Reshaping a minibinder against a CENP-V/GFA domain-containing protein

The starting design was a helical minibinder of 77 residues that lay with its fourth helix against strands and loops of the target, a CENP-V/GFA domain-containing protein. Every structure and every effect on binding described here was computed, not measured.

Target sequence: MSEGGCYCGNVRYKSTGEPQAKALCHCKDCRKISGSTYSTNIIVPGDGLTWTKGTPKEHTVTADSGNPITSFFCGDCGSTMVRGGASFGDNKIIKVGTLDDPSAHEDAKPAVELYAKDRVSWVSSIGGAGQKVAMPNSDDM

Starting binder sequence: SLVAMLAELSDKELEDAIAQNEAMIAAAEAGKKYKIKKSSKKVEKIERMLQKQSIDVRHVNYAIMVNAYAKRMAAKG

A model of the two together, with the target as the first chain:
């Protein structure tokens, strides 16, 4: 079980399911949404995620692929906490920085980097051990 | 669910599924068609499911597959 919320504290959530994936994403949408050159994510069962305080605002876009993607954010402070949508089935994507517990941040070490070809040159890849262990035939990815 | 389907795979089958999803993503990014490769029936079922999904859903599912493999390897010590 993990708990988190927005910067101002007006919107909060908890997640009771086991993470299904832990990933960085370097895509341009993640850059715009996060205000960073990448986002840090855990993917969780959506039926285990509940909003425990306040109500997030929702913003839905059609990605370049044609799929609807929804961001769940605080309307007061702007923190994007969760992404989802029917395209992801029953899963939700938690932005790791919105989790409360430092141990949850440490436990979210990415096993994969999505859109790694777009990683900016001055950002090092997540330690090769994580990617090499996860990818039987991919020592560099 | 994908996680349930992955749990039924052998280590080799899971490795194959990951490699083929990666190839499927690469083909889509290059604007090329991907031909499903011959493998076990379980792996081919997963590939047919993934092929019907958008490229960004395939990336998320790729992350799920990689996480399943990593957890499996960690459990072995």
């Amino acid at each position: 079980m993990s708990e988190g919320g927005c910067y101002c504290g007006n919107v909060r959530y908890k997640s009771t399911g086991e993470p299904q994936a832990k990933a960085l994403c370097h895509c341009k949408d993640c850059r715009k949404i996060s205000g960073s050159t990448y986002s840090t994510n855990i993917i969780v069962p959506g039926d285990g995620l509940t909003w425990t305080k306040g109500t997030p605002k929702e913003h839905t876009v059609t990605a370049d692929s044609g799929n609807p993607i929804t961001s769940f954010f605080c309307g007061d402070c702007g923190s994007t906490m969760v992404r989802g949508g029917a395209s992801f089935g029953d899963n939700k994507i938690i932005k790791v920085g919105t989790l409360d517990d430092p141990s949850a941040h440490e436990d979210a070490k990415p096993a994969v980097e999505l859109y790694a070809k777009d990683r900016v040159s001055w950002v090092s890849s997540i330690g090769g051990a994580g990617q090499k262990v996860a990818m039987p035939n991919s020592d560099d990815m | 669910s994908l996680v349930a389907m992955l749990a039924e795979l052998s280590d080799k089958e899971l490795e194959d599924a990951i490699a083929q999803n990666e190839a499927m993503i690469a083909a889509a990014e290059a604007g090329k068609k991907y031909k499903i490769k011959k493998s076990s029936k379980k792996v081919e079922k997963i590939e047919r499911m993934l092929q019907k999904q958008s490229i960004d859903v395939r990336h998320v599912n790729y992350a799920i597959m990689v996480n399943a493999y990593a957890k499996r390897m960690a459990a072995k010590g």

Along helix 4 of the binder, V57 rested on target S87, H59 on target L114 and Y115, V60 on target I43 and F88, and Y62 on target V112. Further along, binder I64 met target Q20, while binder N67 lay against target Q20 and A21 and hydrogen-bonded to the Q20 backbone. Binder V3 in helix 1 also reached target Q20, and binder I18 in helix 2 touched target M135. Each round made one or two swaps in the best binder so far, the incumbent.

Round 1 made the swap V3->D, which was predicted to be tolerated. The valine had leaned on target Q20, and the aspartate hydrogen-bonded to that same residue. A glutamine amide is a natural partner for a carboxylate, but the bond may only have repaid the lost packing and the cost of displacing water. The starting design remained the incumbent.

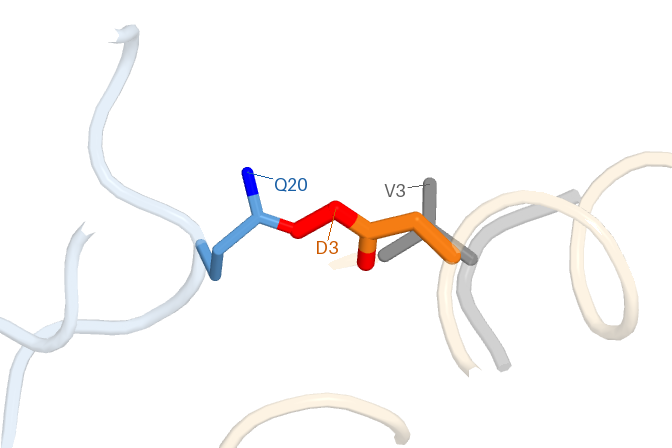
Binder V3->D beside target Q20, with the old side chain in gray, the new one in orange and the target in blue. Each close-up shows one of several predicted models, with close polar atoms joined by dashes; the text goes by what most predictions agree on, which may be fewer bonds.

Round 2 combined H59->E with I64->L, and the calculation disfavored the pair. H59 had rested on target L114 and Y115, and I64 on target Q20, but the variant could not be placed reliably on the target. A carboxylate plausibly suits the largely nonpolar L114 and Y115 poorly, although the change of branching at position 64 could also have mattered. Neither swap was kept.

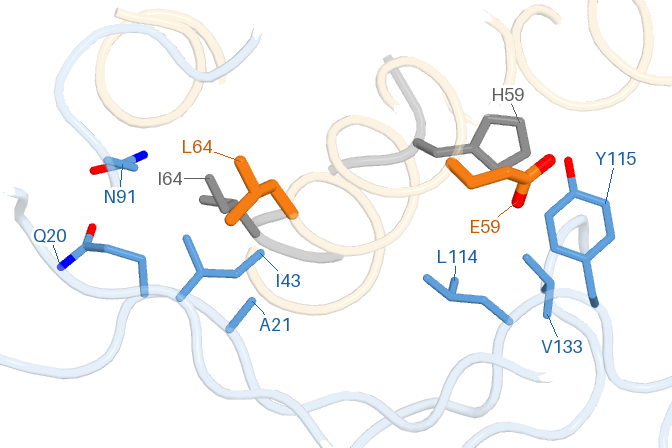
H59->E and I64->L, with target residues including Q20, L114 and Y115.

In round 3, Y62->K and I64->S were together predicted to be damaging, and were discarded. No dependable binding arrangement emerged. Lysine replaced the ring that had covered target V112 with a flexible, charged chain, and serine offered target Q20 much less surface than isoleucine. Either loss of packing could have been responsible.

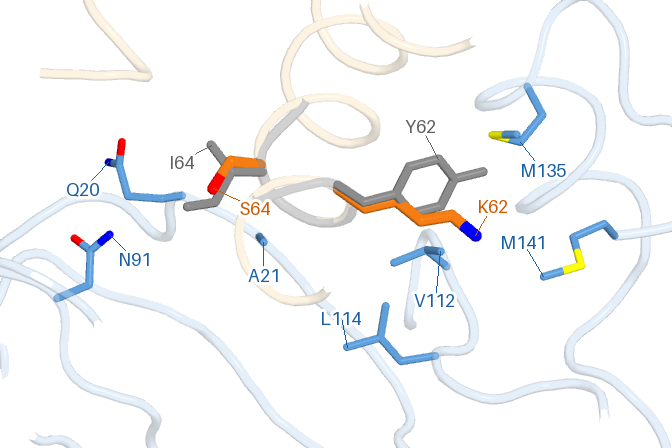
Y62->K and I64->S laid onto the incumbent's pose, near target Q20, V112 and L114.

Round 4 brought E15->K and E22->D to helix 2, a combination predicted to be harmless. Position 15 had no lasting contact with the target in either form. Binder E22 had only grazed target M135 and M141, whereas D22 formed a salt bridge with target K132. Binder I25 and Y62 also came against K132, and binder E29 against target A134. These added contacts brought no computed gain, so the incumbent stood.

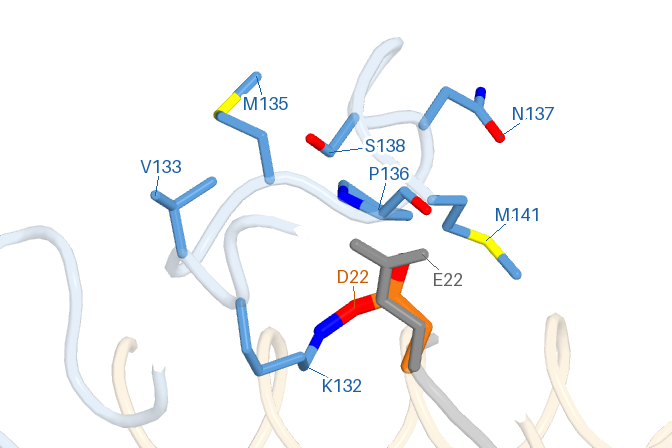
E22->D among target residues including K132, M135 and M141.

The swaps of round 5, A63->E and Y69->Q, were expected to hurt. Binder A63 had brushed target A21, A23, I43, V112 and L114, while binder Y69 had no stable partner. The variant's placement was uncertain, but such nonpolar surroundings probably offered a glutamate neither room nor compensation for its charge. The pair was dropped.

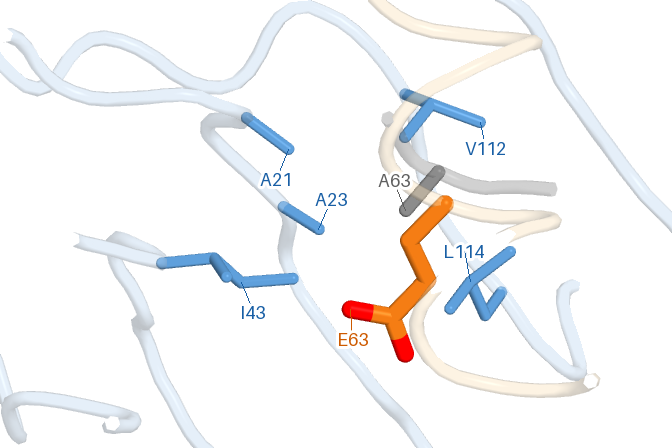
A63->E with target A21, A23, I43, V112 and L114.

Round 6 paired H59->D with Y69->E and was predicted to be harmful, leaving the incumbent in place. The model again failed to settle on a pose. Since Y69 had made no persistent contact, the likelier cause was an acid facing target L114 and Y115, echoing round 2. However, neither acid at position 59 was tested alone.

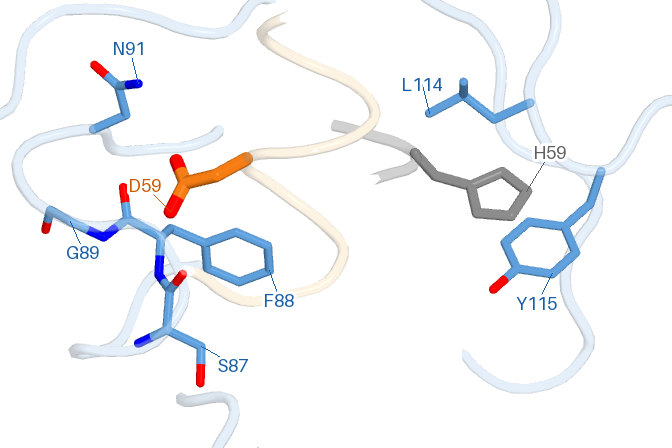
H59->D superimposed on the incumbent's pose, near target F88, L114 and Y115.

Round 7 introduced E29->D and N67->H, which the calculation disfavored. Binder E29 had only skimmed target Y115 and K117, whereas binder N67 had a hydrogen bond to the backbone of target Q20. Position 67 thus seemed to have more to lose, but with two swaps and no trustworthy pose, this round could not assign the cause. Both were set aside.

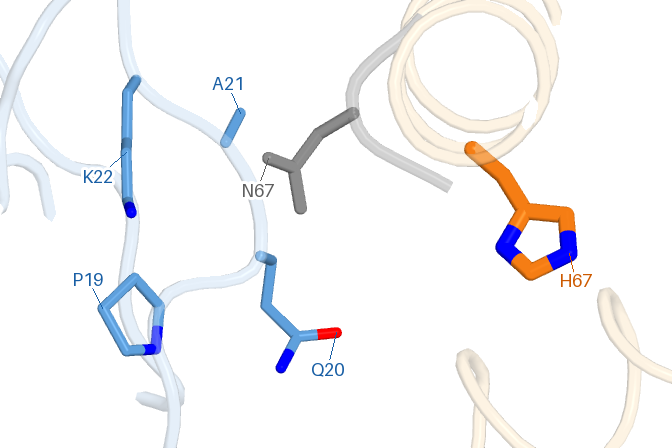
N67->H laid onto the incumbent's pose, beside target P19, Q20, A21 and K22.

In round 8, V60->A was predicted to be tolerated. Valine had sat against target I43 and F88, while alanine scarcely reached them, and the binder shifted its position. That adjustment may have made up for the smaller side chain. With nothing gained, valine stayed.

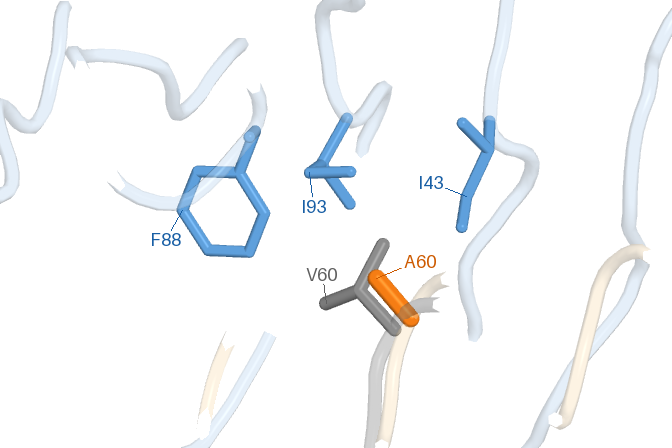
V60->A facing target I43, F88 and I93.

Round 9 tried N67->H by itself, and it was predicted to be damaging. Asparagine had fitted against target Q20 and A21 with a backbone hydrogen bond, but histidine left the complex without a well-defined pose. The ring may have been too bulky, or wrongly shaped, for so close an approach to the backbone. This swap alone could therefore account for round 7, and it was rejected.

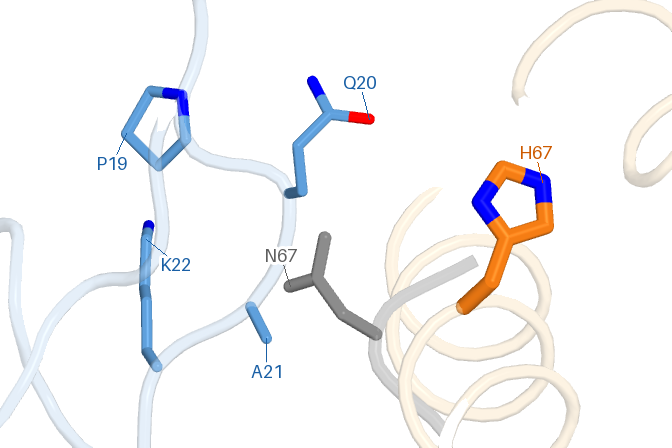
The single swap N67->H overlaid on the incumbent's pose, with target P19, Q20, A21 and K22.

Round 10 joined I18->V to I64->K, a pair expected to hurt and so not retained. The new contacts could not be read with confidence. Valine shortened the side chain that had met target M135, and lysine put a charge where isoleucine had covered target Q20. Position 64 had now figured in several disfavored variants, though always alongside another swap.

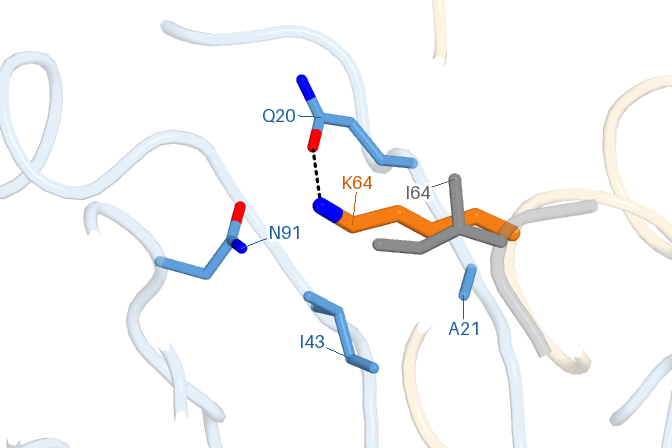
I64->K near target Q20, A21, I43 and N91.

V60->F, in round 11, was predicted to be harmless. Phenylalanine kept the contacts with target I43 and F88 and extended to target I93, yet did not displace the incumbent. Taken with the alanine result, this suggested that the patch accepted nonpolar side chains of quite different sizes without rewarding extra bulk.

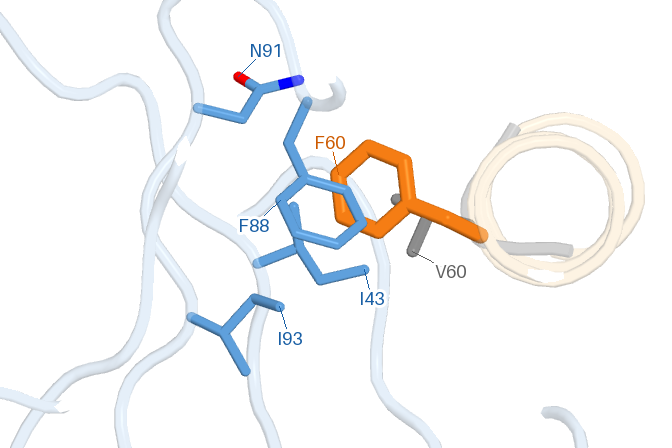
V60->F with target I43, F88, N91 and I93.

Round 12 made A23->K and H59->I, and the pair was predicted to be advantageous. Binder position 23 had no sustained target contact before or after. Where histidine had touched target L114 and Y115, isoleucine lay on L114, and the binder shifted, with its D56 now hydrogen-bonding to target S87 and its V66 meeting target V112. An aliphatic side chain against leucine was a plausible source of the gain, although the swaps were not separated. Both passed into the new incumbent.

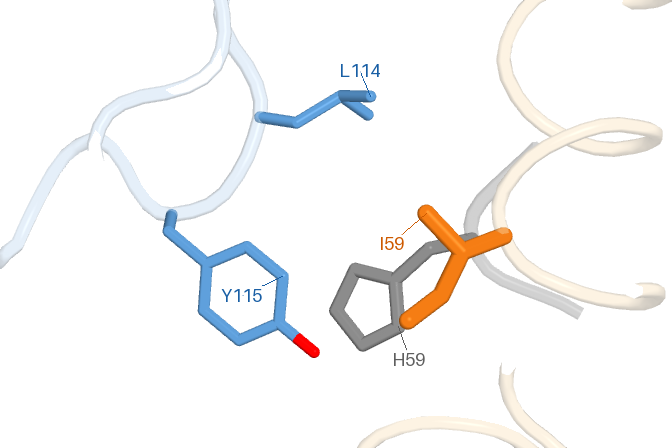
H59->I beside target L114 and Y115.

Round 13 added V57->L, which the calculation favored. Valine had simply rested on target S87. Leucine reached target F88 and G89, and its backbone formed a hydrogen bond with the backbone of S87. Hydrogen bonds were lost from binder S54 to target N67 and from binder D56 to target S65 and N67. The longer side chain apparently seated the helix on the S87 loop well enough to outweigh them, and this variant became the incumbent.

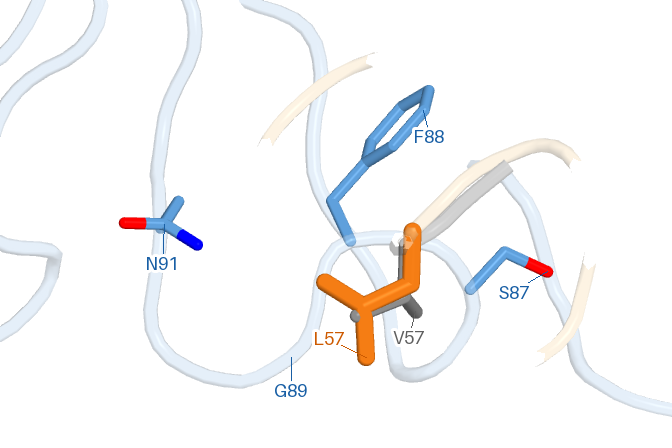
V57->L with target S87, F88, G89 and N91.

In round 14, V66->Y and A70->Y were predicted to be harmful. Y66 kept valine's contact with target V112 and added target G130 and K132, while Y70 pressed on target A111, which alanine had hardly reached. Binder E22 also gained a salt bridge to K132. But binder I59 came away from target L114, so the large rings may have levered the helix off a more valuable contact. The tyrosines were not carried forward.

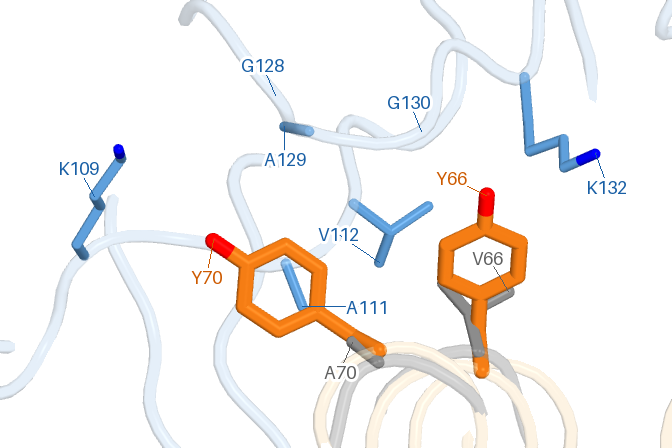
V66->Y and A70->Y among target residues including A111, V112, G130 and K132.

Round 15 combined E22->F with I64->N and was strongly disfavored by the calculation. Binder E22 had lightly touched target V133 through P136, and I64 had lain on target Q20, but no credible pose was found for the variant. Crowding by the ring, loss of the isoleucine's nonpolar surface, or both could explain so large a drop. The incumbent was unchanged.

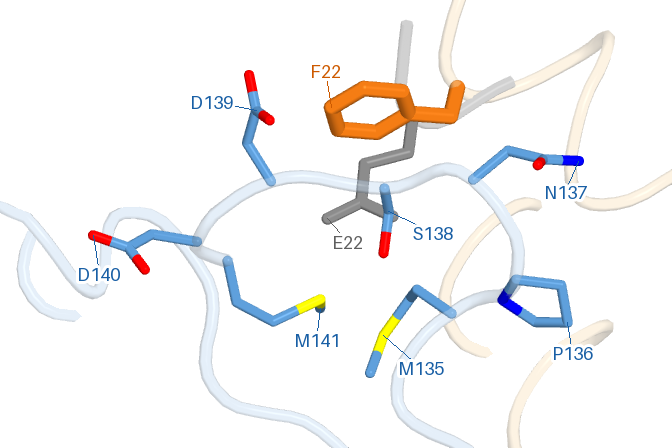
E22->F beside the target stretch from M135 to M141.

The swaps of round 16, M24->L and N67->T, were expected to help. Neither residue at position 24 engaged the target steadily. Threonine preserved the packing on target Q20 and A21, added target A111, and hydrogen-bonded to the backbone of target K22 instead of Q20. Set beside the histidine result, this suggested that the site suited a compact polar side chain, though L24 may have contributed from within the binder. Both swaps entered the incumbent.

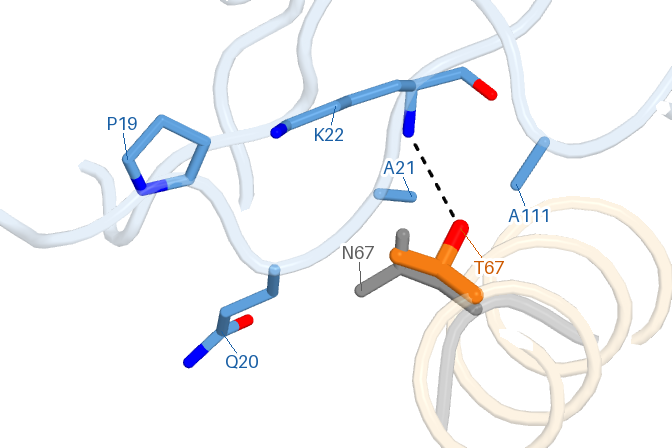
N67->T with target P19, Q20, A21, K22 and A111.

Round 17 made E29->N, predicted to be tolerated. Glutamate and asparagine both rested on target P136, so that contact seemed to need neither the charge nor the longer chain. The incumbent kept E29.

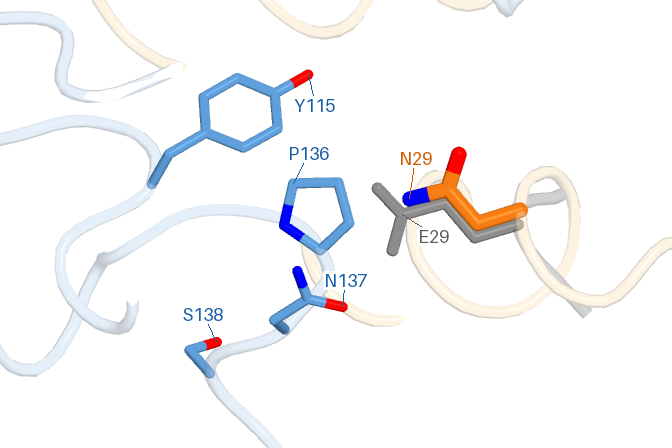
E29->N near target Y115, P136, N137 and S138.

In round 18, E47->M was expected to make little difference. This helix 3 position had no regular contact with the target in either form. Binder I25 lost its contact with target P136 at no evident cost, and the swap was not adopted.

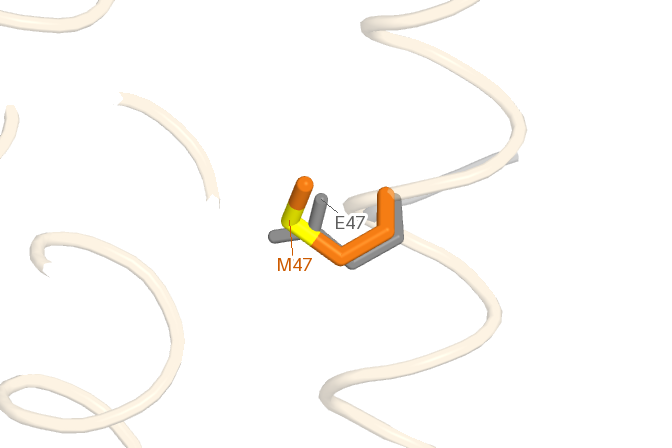
E47->M, with no target residue close enough to be drawn.

Round 19 paired E22->A with A68->N, and the result was predicted to be advantageous. Alanine lay against target A134 just as glutamate had in the incumbent, and position 68 made no steady contact either way, so the contacts did not explain the gain. One possibility is that a methyl group was easier than a carboxylate to tuck beside A134. Both swaps were kept.

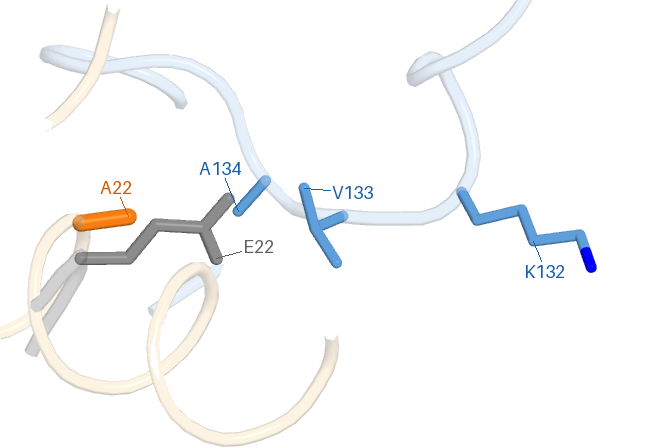
E22->A beside target K132, V133 and A134.

That variant was the best design overall. It carried E22->A, A23->K, M24->L, V57->L, H59->I, N67->T and A68->N, had a confidently modelled interface, and was favored over the start by a wide margin in the calculation.

Final binder sequence: SLVAMLAELSDKELEDAIAQNAKLIAAAEAGKKYKIKKSSKKVEKIERMLQKQSIDLRIVNYAIMVTNYAKRMAAKG

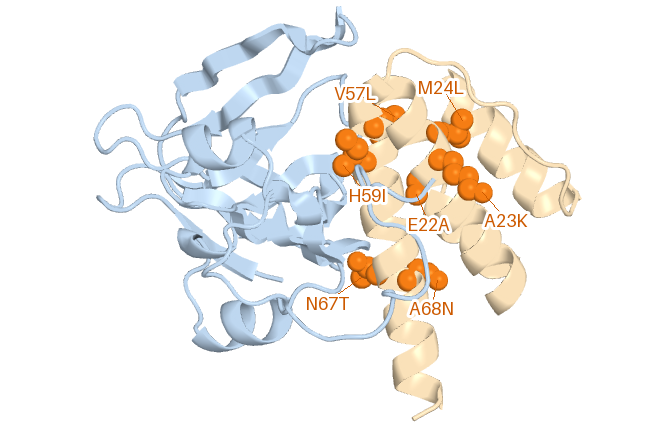
The whole final complex, with the target in pale blue, the binder in pale orange and the side chains that differ from the start as orange spheres.

For this target, the predictions favored a helix with a mostly nonpolar face and hydrogen bonds to the target backbone near both ends. At one end, leucine was preferred to valine at binder position 57, covering target F88 and G89 while its backbone bonded to S87, and this was the only gain traced to a single swap. At the other end, position 67 appeared to want a small polar residue, with threonine bonding to the backbone of target K22 and nearby binder K71 to that of target P19.

Between those ends, the final interface rested on binder I59 against target L114 and Y115, V60 against target I43 and F88, Y62 against target V112, L114 and M135, I64 against target Q20, and V66 against target V112. Nonpolar or aromatic side chains suited this stretch, with latitude in size at position 60. Helix 2 added a flank, with binder I18, A22, I25 and A26 lying on target V133, A134, P136 and M141, respectively.

The predictions argued most directly against histidine at binder position 67. On the weaker evidence of paired swaps, they also argued against acids at 59 or 63, lysine at 62, replacing I64, phenylalanine at 22, and tyrosines at both 66 and 70. Extra contacts alone were not enough, and the favored designs were those that kept the nonpolar face of helix 4 seated on the target.